# Fitting a minibinder to a nematode SXP/RAL-2 protein

A lone phenylalanine sits among leucines and tyrosines at this largely helical binding site. The target is an SXP/RAL-2 family protein from Caenorhabditis with an Ani s 5-like cation-binding domain, and the binder has 64 residues in three helices. All structures and effects on binding described here come from computation, not measurement.

Target sequence: MFKQLVLLSFCAFLAHATMNLPTQEEYDAELKAAGMTQGGIDGLRALSQKFVSQYPIVQANKEASDKFLADYNVEVQNYVKSMSPEDQKVYADSLKKYGLA

Starting binder: NKLTKEEQEEIKSLLKEFKKAARKKNSDEVSDVIKKLYNVLSKADPDYIGWFLLLVVSAYKSLQ

Predicted starting complex, target first:
């Protein structure tokens, strides 16, 4: 019963809040407004650009895309670990905001 | 917001599938959902792809 209520609340939250996605520029401004350093933002943007440039190249080949996604996830995790604790918190809060944590 | 209502609903559905696949540790299903998300976002506006899929791919580990 409690699990069903929590699940219903989570689904209602996603339906209500999540479908006004910012552009890249608006997202970077959102991070800056939340207190992320410009260095933290710049690194995340570089990783975003890497995904956009490389994923289409490998998308049609399952083995290549699986390897790319695994390597990319490791690269992002390593980058986030290298950020200041304050920047890491802004990143974690952003994951929560978009229903991914 | 440049997303149509249909695109918004498709993205919501794909995020639910992503979370289920990640919790099952089913990497094939996760890769398939990321491919579908990419295709929806690239049709709507590629300016969403980079930052959003960065978050989605990175969330896979935290959902396990």
């Amino acid at each position: 019963m409690f699990k069903q209520l929590v699940l219903l609340s989570f689904c209602a939250f996603l339906a209500h809040a999540t479908m006004n996605l910012p552009t890249q520029e608006e997202y970077d401004a959102e991070l800056k407004a939340a207190g992320m350093t410009q260095g933290g933002i710049d690194g995340l943007r570089a990783l975003s650009q890497k995904f956009v440039s490389q994923y289409p190249i490998v998308q049609a080949n399952k083995e290549a895309s699986d390897k790319f996604l695994a390597d990319y996830n490791v690269e992002v995790q390593n980058y986030v670990k290298s950020m200041s604790p304050e920047d890491q918190k802004v990143y974690a809060d952003s994951l929560k905001k978009y229903g991914l944590a | 917001n440049k997303l149509t209502k249909e695109e918004q609903e498709e993205i919501k559905s794909l995020l639910k599938e992503f979370k289920k696949a990640a919790r099952k540790k089913n990497s094939d299903e996760v890769s398939d959902v990321i491919k579908k998300l990419y295709n929806v976002l690239s049709k709507a506006d590629p300016d969403y792809i980079g930052w959003f899929l960065l978050l989605v791919v990175s969330a896979y580990k935290s959902l396990q």

Each step makes three changes to the working design, the best binder so far, so explanations that single out one change are inferences.

## Step 1

Binder K35 and Y38 in helix 2 both touch target Q59, with Y38 also reaching Y55 and P56. In helix 3, binder Y48 lies along target L21, P22 and T23. What does K35S+Y38W+Y48R do?

Result: It is predicted to strengthen binding, and the variant becomes the working design. Binder W38 adds target F51 and V52, S35 hydrogen-bonds to target Y55 and Q59, and R48 bonds to the backbone of target L21. The larger ring plausibly covers more hydrophobic surface.

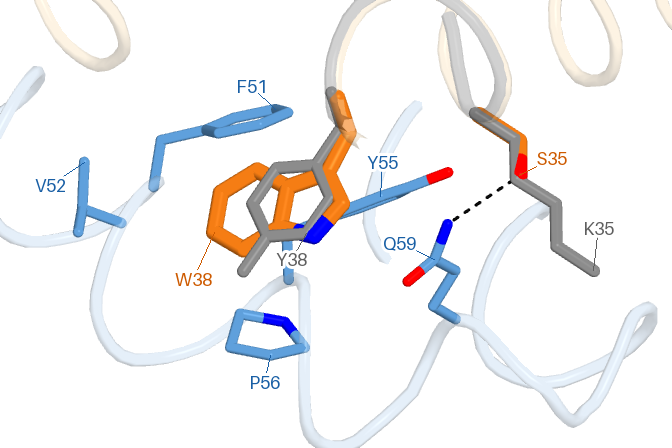
Y38W and K35S beside target F51, V52, Y55, P56 and Q59, with old side chains gray, new ones orange and target residues blue. Here and below, any dashes link polar atoms that lie close in one sampled model; the text goes by what most predictions agree on, which may be fewer bonds.

## Step 2

Binder F18 touches target L100, W51 nestles among target L21, P22, Q24, Y27 and Y98, and S58 hydrogen-bonds to target Q77 and Y91. How does F18K+W51L+S58W fare?

Result: The variant is predicted to bind worse and is dropped. It docks differently, with K18 free, L51 on target T23 and Y27, and W58 on target L100. Losing tryptophan's broad ring at 51 and its bond to the target P22 backbone may contribute.

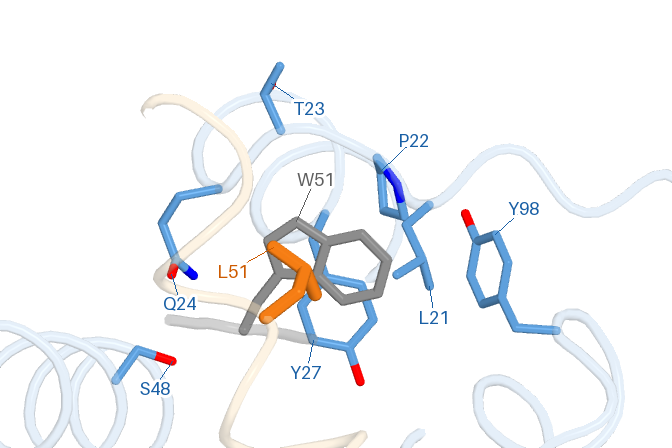
W51L near target L21, P22, Y27 and Y98.

## Step 3

Binder S35 and W38 engage the patch around target Y55 and Q59, while L54 in helix 3 sits among target L44, L47, S48, V76 and Y91. What follows from S35Q+W38L+L54D?

Result: Binding is predicted to weaken greatly, so the working design stays. The model finds no reliable placement from which to read contacts. Burying a charged aspartate in a mostly hydrophobic pocket is a likely cost.

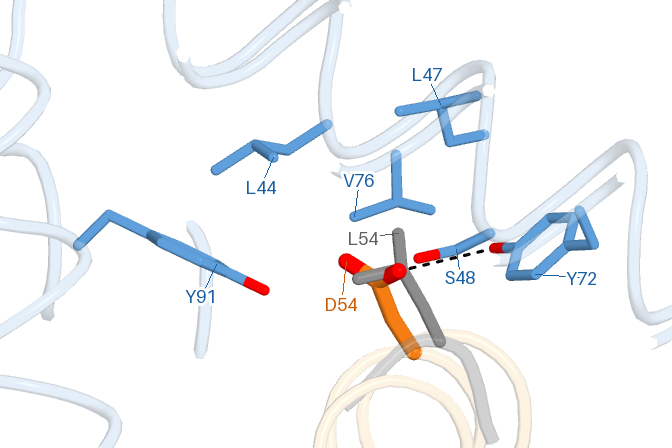
L54D with target L44, L47, V76 and Y91.

## Step 4

Binder K19 and R48 hydrogen-bond to the target backbone at G99 and L21, respectively, and binder I34 rests on target Y55 and L69. Does K19G+I34V+R48D matter?

Result: Predicted binding is about the same, and the changes are not kept. G19 loses contact, but V34 retains both partners and D48 bonds to the backbone of target Q24. Valine's resemblance to isoleucine and the replacement bond may preserve the balance.

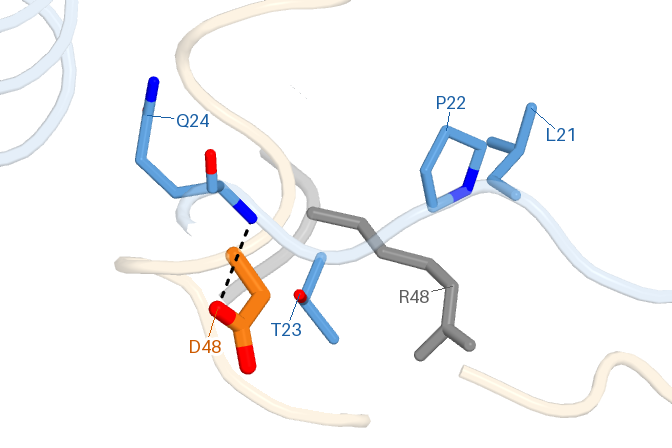
R48D alongside target L21, P22, T23 and Q24.

## Step 5

Binder L3 and R48 contact target L21, and binder K61 grazes target N73. What is the effect of L3F+R48K+K61E?

Result: Little difference in binding is predicted, and the working design stands. F3 still meets target L21, K48 moves to target T23, and E61 hydrogen-bonds to target Q77. The bond gained at 61 may offset the one lost at 48.

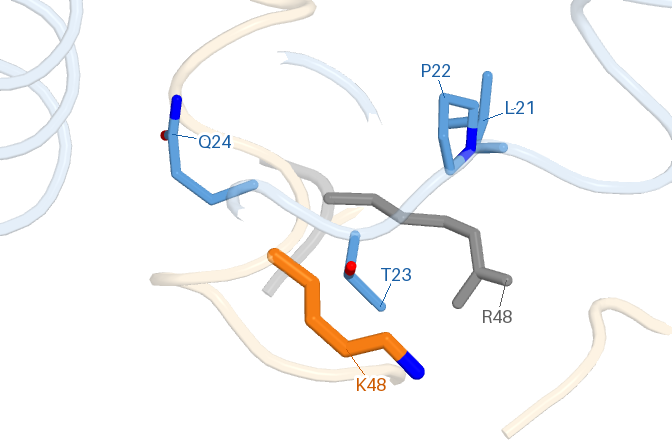
R48K next to target L21, P22, T23 and Q24.

## Step 6

Binder R48 and F52 lean on target L21, while L55 in helix 3 faces target Y27, Y91, L95 and Y98. How does R48Y+F52V+L55R compare?

Result: This variant is predicted to bind far worse and is discarded. Y48 touches target P22 and T23, and V52 has no lasting partner. R55 hydrogen-bonds to target S94, probably too little compensation for placing a charge among rings and leucines.

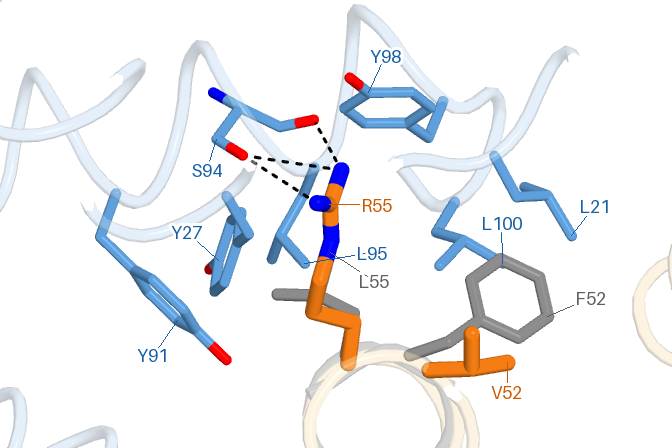
L55R and F52V with target L21, Y27, Y91, S94 and L95.

## Step 7

Binder F18 meets target L100, F52 meets target L21, and L54 fills the pocket by target L44 and V76. What happens with F18D+F52N+L54K?

Result: The changes are predicted to weaken binding sharply and are dropped. The binder shifts: D18 makes no stable contact, N52 reaches target F51, and K54 leaves the pocket for target Y27, L95 and L100. Together with step 3, this suggests the pocket disfavors either charge.

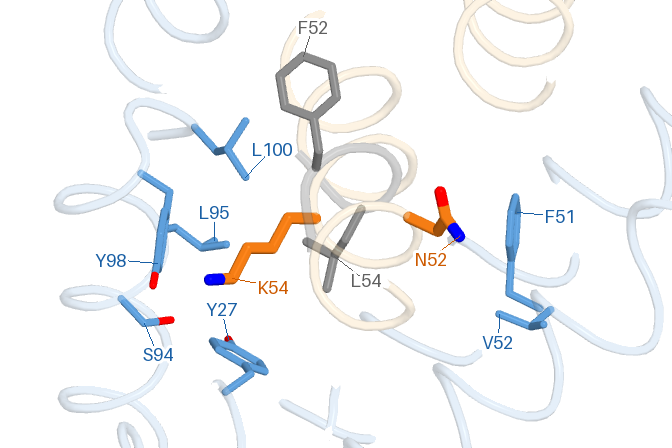
L54K and F52N near target Y27, F51, L95 and L100, with the old binder overlaid on the new pose.

## Step 8

Binder K12 skims target T18, G50 lies just within reach of target Q24, S48 and V52, and L55 occupies the target's tyrosine cluster. Where does K12I+G50L+L55P lead?

Result: Much weaker binding is predicted, and nothing is kept. I12 finds target L14 and A15, and L50 meets target V52. P55 touches target L95 and L100 but loses the tyrosines. Lacking a backbone NH, proline may also distort helix 3.

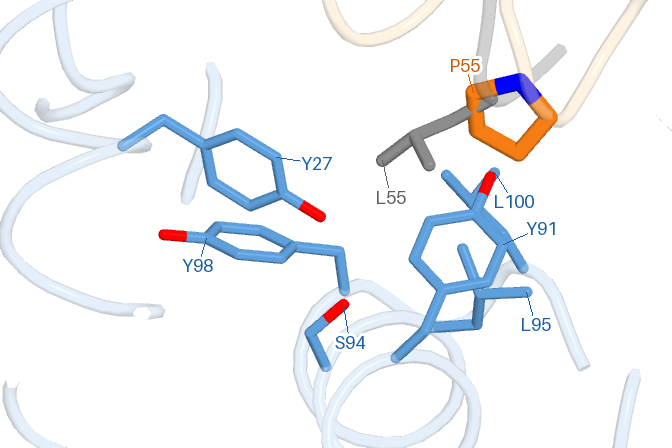
L55P facing target Y27, Y91, L95, Y98 and L100.

## Step 9

Binder I34 in helix 2 sits against target Y55 and L69, while binder K19 and R48 bond to the target backbone. What does K19M+I34W+R48L bring?

Result: The variant is predicted to bind much worse and is set aside. Both backbone bonds disappear, with M19 now on target L7 and F10 and L48 still on target L21. W34 trades target Y55 for F51 and may be too bulky here.

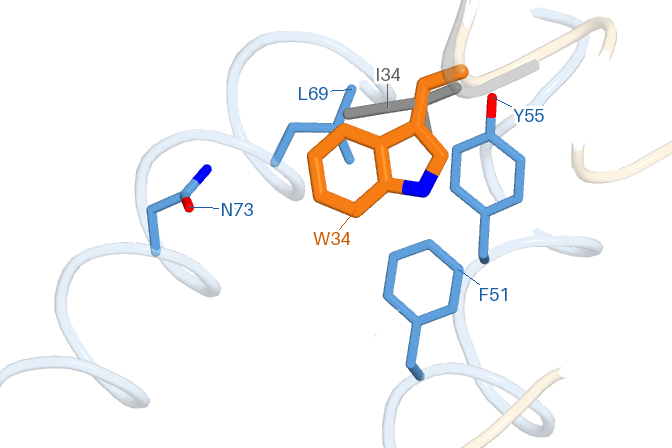
I34W amid target F51, Y55, L69 and N73.

## Step 10

Binder S31 hydrogen-bonds to target D66, G50 has only faint contacts, and S58 bonds to target Q77 and Y91. How does S31K+G50Y+S58T perform?

Result: Predicted binding holds roughly level, so the working design remains. In a shifted pose, K31 forms a salt bridge with target D66, Y50 covers target Q24, S48, Q49 and V52, and T58 touches target L100. These gains may balance the lost hydrogen bonds.

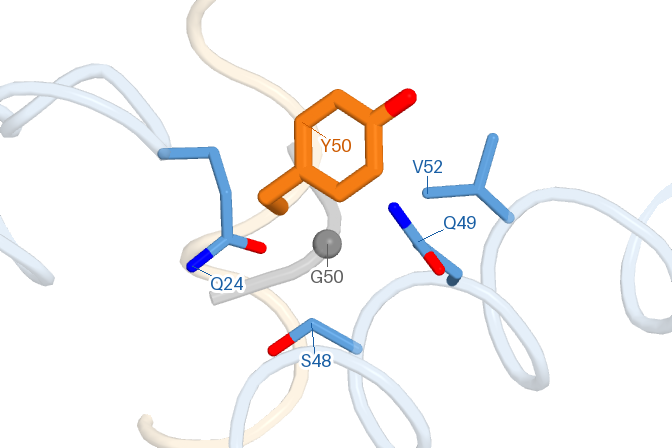
G50Y beside target Q24, S48, Q49 and V52.

## Step 11

Binder K2 and Y60 have no consistent target partners. Binder D47, early in helix 3, touches target T23 and shares a backbone hydrogen bond with target Q24. What comes of K2P+D47E+Y60Q?

Result: The variant is predicted to bind better and becomes the working design. P2 stays free, E47 keeps the backbone bond, and Q60 brushes target N73, which hardly explains the gain. The effect may be indirect, since binder N1 and S62 gain bonds to the target backbone at M19 and L100.

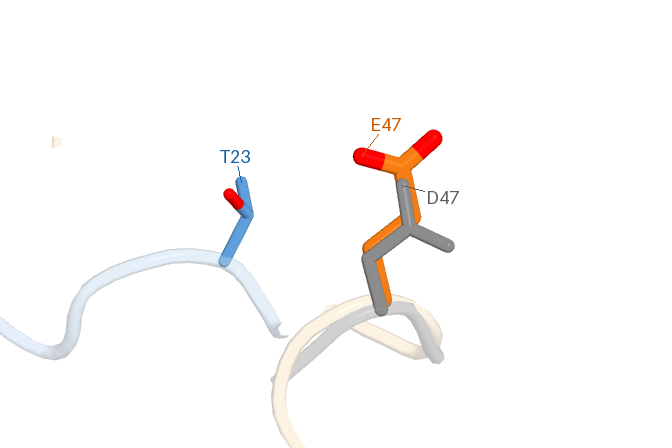
D47E next to target T23.

## Step 12

Binder I11 touches target M19, W51 spans target L21, P22, Q24, Y27 and Y98, and S58 contacts target V76, Q77 and Y91. What does I11V+W51V+S58T do?

Result: It is predicted to weaken binding and is not adopted. V11 moves to target T18, and T58 keeps the bond to target Y91. V51 gains a backbone bond to target S48 but loses L21, P22 and Y98. As in step 2, a smaller side chain seems unable to replace tryptophan.

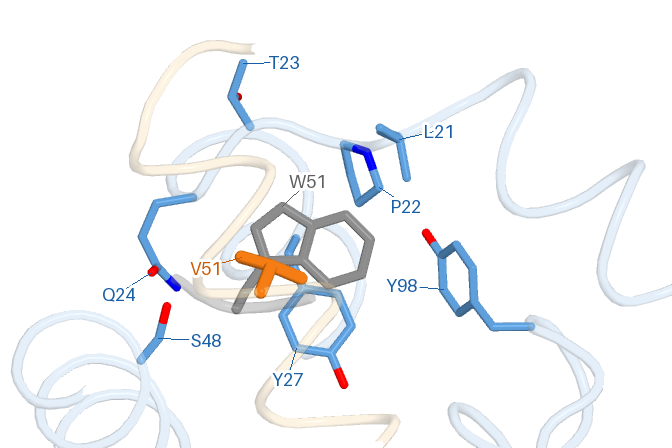
W51V among target L21, P22, Y27, S48 and Y98.

## Step 13

Binder S31 bonds to target D66, W51 bonds to the target P22 backbone, and L55 rests on target Y27, Y91 and L95. How does S31K+W51V+L55Q turn out?

Result: Binding is predicted to be far worse, and the variant is dropped. K31 touches target D66 and L69, V51 again loses reach, and Q55 hydrogen-bonds to target Y27. The loss exceeds that in step 12, hinting that polarity at 55 adds a cost.

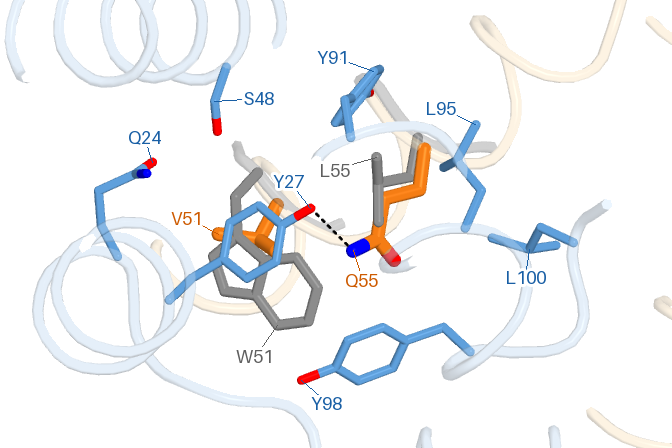
W51V and L55Q with target Q24, Y27, Y91, L95 and Y98.

## Step 14

Binder L3 grazes target M19, S31 bonds to target D66, and G50 lightly meets target Q24, S48 and V52. What is the effect of L3W+S31I+G50N?

Result: The set is predicted to weaken binding greatly and is discarded. W3 skims target L21, I31 touches target D66 and L69 without a hydrogen bond, and N50 meets target S48 and V52. Depriving the aspartate of a polar partner may hurt, as may binder L54 losing target S48 and Y91.

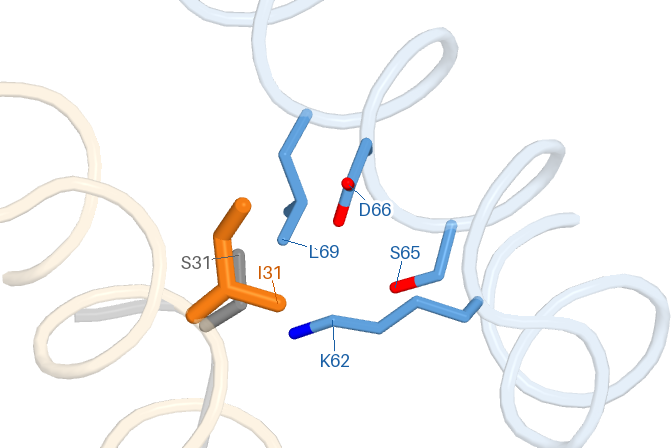
S31I near target K62, S65, D66 and L69.

## Step 15

Binder F18 touches target L100, I49 brushes target V52, and L54 sits in its hydrophobic pocket. How does F18L+I49P+L54F fare?

Result: The variant is predicted to bind far worse, leaving the working design in place. L18 and P49 lack stable contacts, while F54 swaps target L47 for Y72. The ring may crowd the pocket, or proline may disturb helix 3.

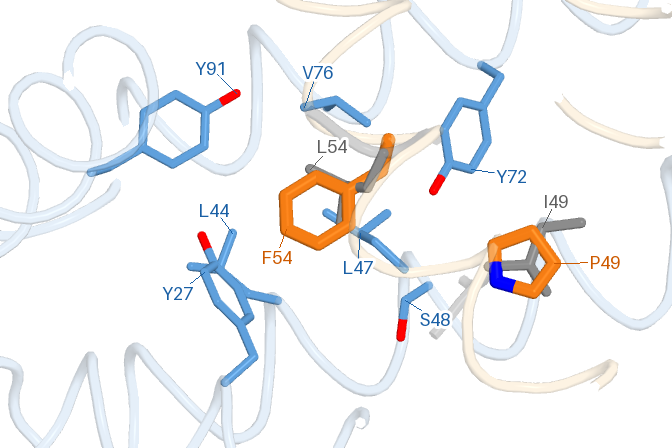
L54F and I49P with target L44, L47, Y72, V76 and Y91.

## Step 16

Binder W38 covers target F51, V52, Y55, P56 and Q59, L55 contacts target Y27, Y91 and L95, and Q60 just reaches target N73. What follows from W38F+L55M+Q60Y?

Result: Weaker binding is predicted, and the changes are not kept. M55 reaches more target residues and Y60 remains marginal, but F38 retains only target Y55 and P56. The smaller ring is a plausible cause, consistent with step 1.

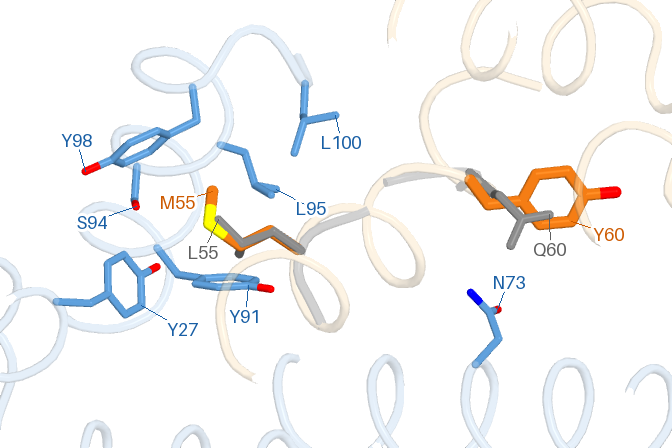
L55M and Q60Y near target Y27, N73, Y91 and L95.

## Step 17

Binder K19 bonds to the target G99 backbone, I34 touches target Y55 and L69, and R48 runs along target L21, P22 and T23. What happens with K19A+I34T+R48L?

Result: This combination is predicted to bind much worse and is dropped. A19 meets target F10, T34 keeps both partners, and L48 only grazes its former ones. Step 4 tolerates changes at the same positions, so threonine's polarity or leucine's inability to form side-chain hydrogen bonds may matter.

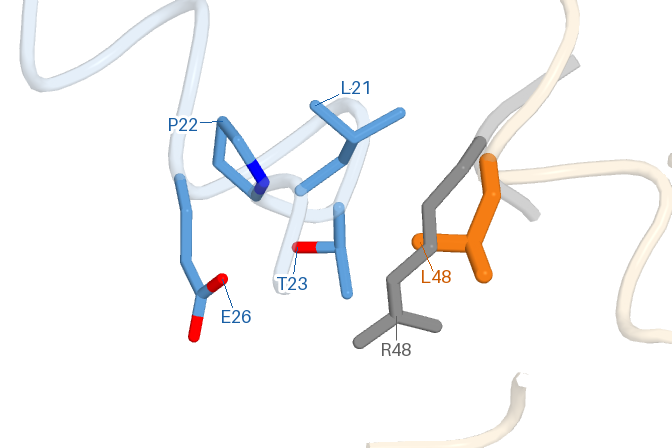
R48L alongside target L21, P22, T23 and E26.

## The final design

The best design comes from step 11 and carries K2P+K35S+Y38W+D47E+Y48R+Y60Q. It is predicted to bind far better than the start, with a confidently modelled interface.

Final binder: NPLTKEEQEEIKSLLKEFKKAARKKNSDEVSDVISKLWNVLSKADPERIGWFLLLVVSAQKSLQ

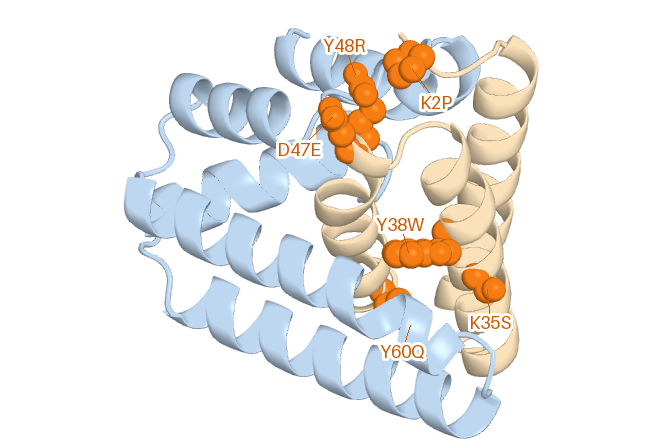
The final complex, with the target pale blue, the binder pale orange and side chains that differ from the start as orange spheres.

## What this target wants

The predictions favor a hydrophobic face on binder helix 3: tryptophan at 51 to span target L21, Y27 and Y98 and bond to P22, leucine at 54 for the pocket by target L44 and V76, and leucine at 55 against target Y27, Y91 and L95.

On helix 2, they favor tryptophan at 38 over target F51 and Y55, isoleucine or valine at 34, and polar residues at 31 and 35 facing target D66 and Q59. Binder position 48 accepts either charge, whereas leucine there appears only in variants predicted to bind far worse.

Although no change is tested alone, the predictions argue against charge at 54 or 55, proline at 49 or 55, smaller side chains at 38 or 51, and bulky or polar replacements at 34.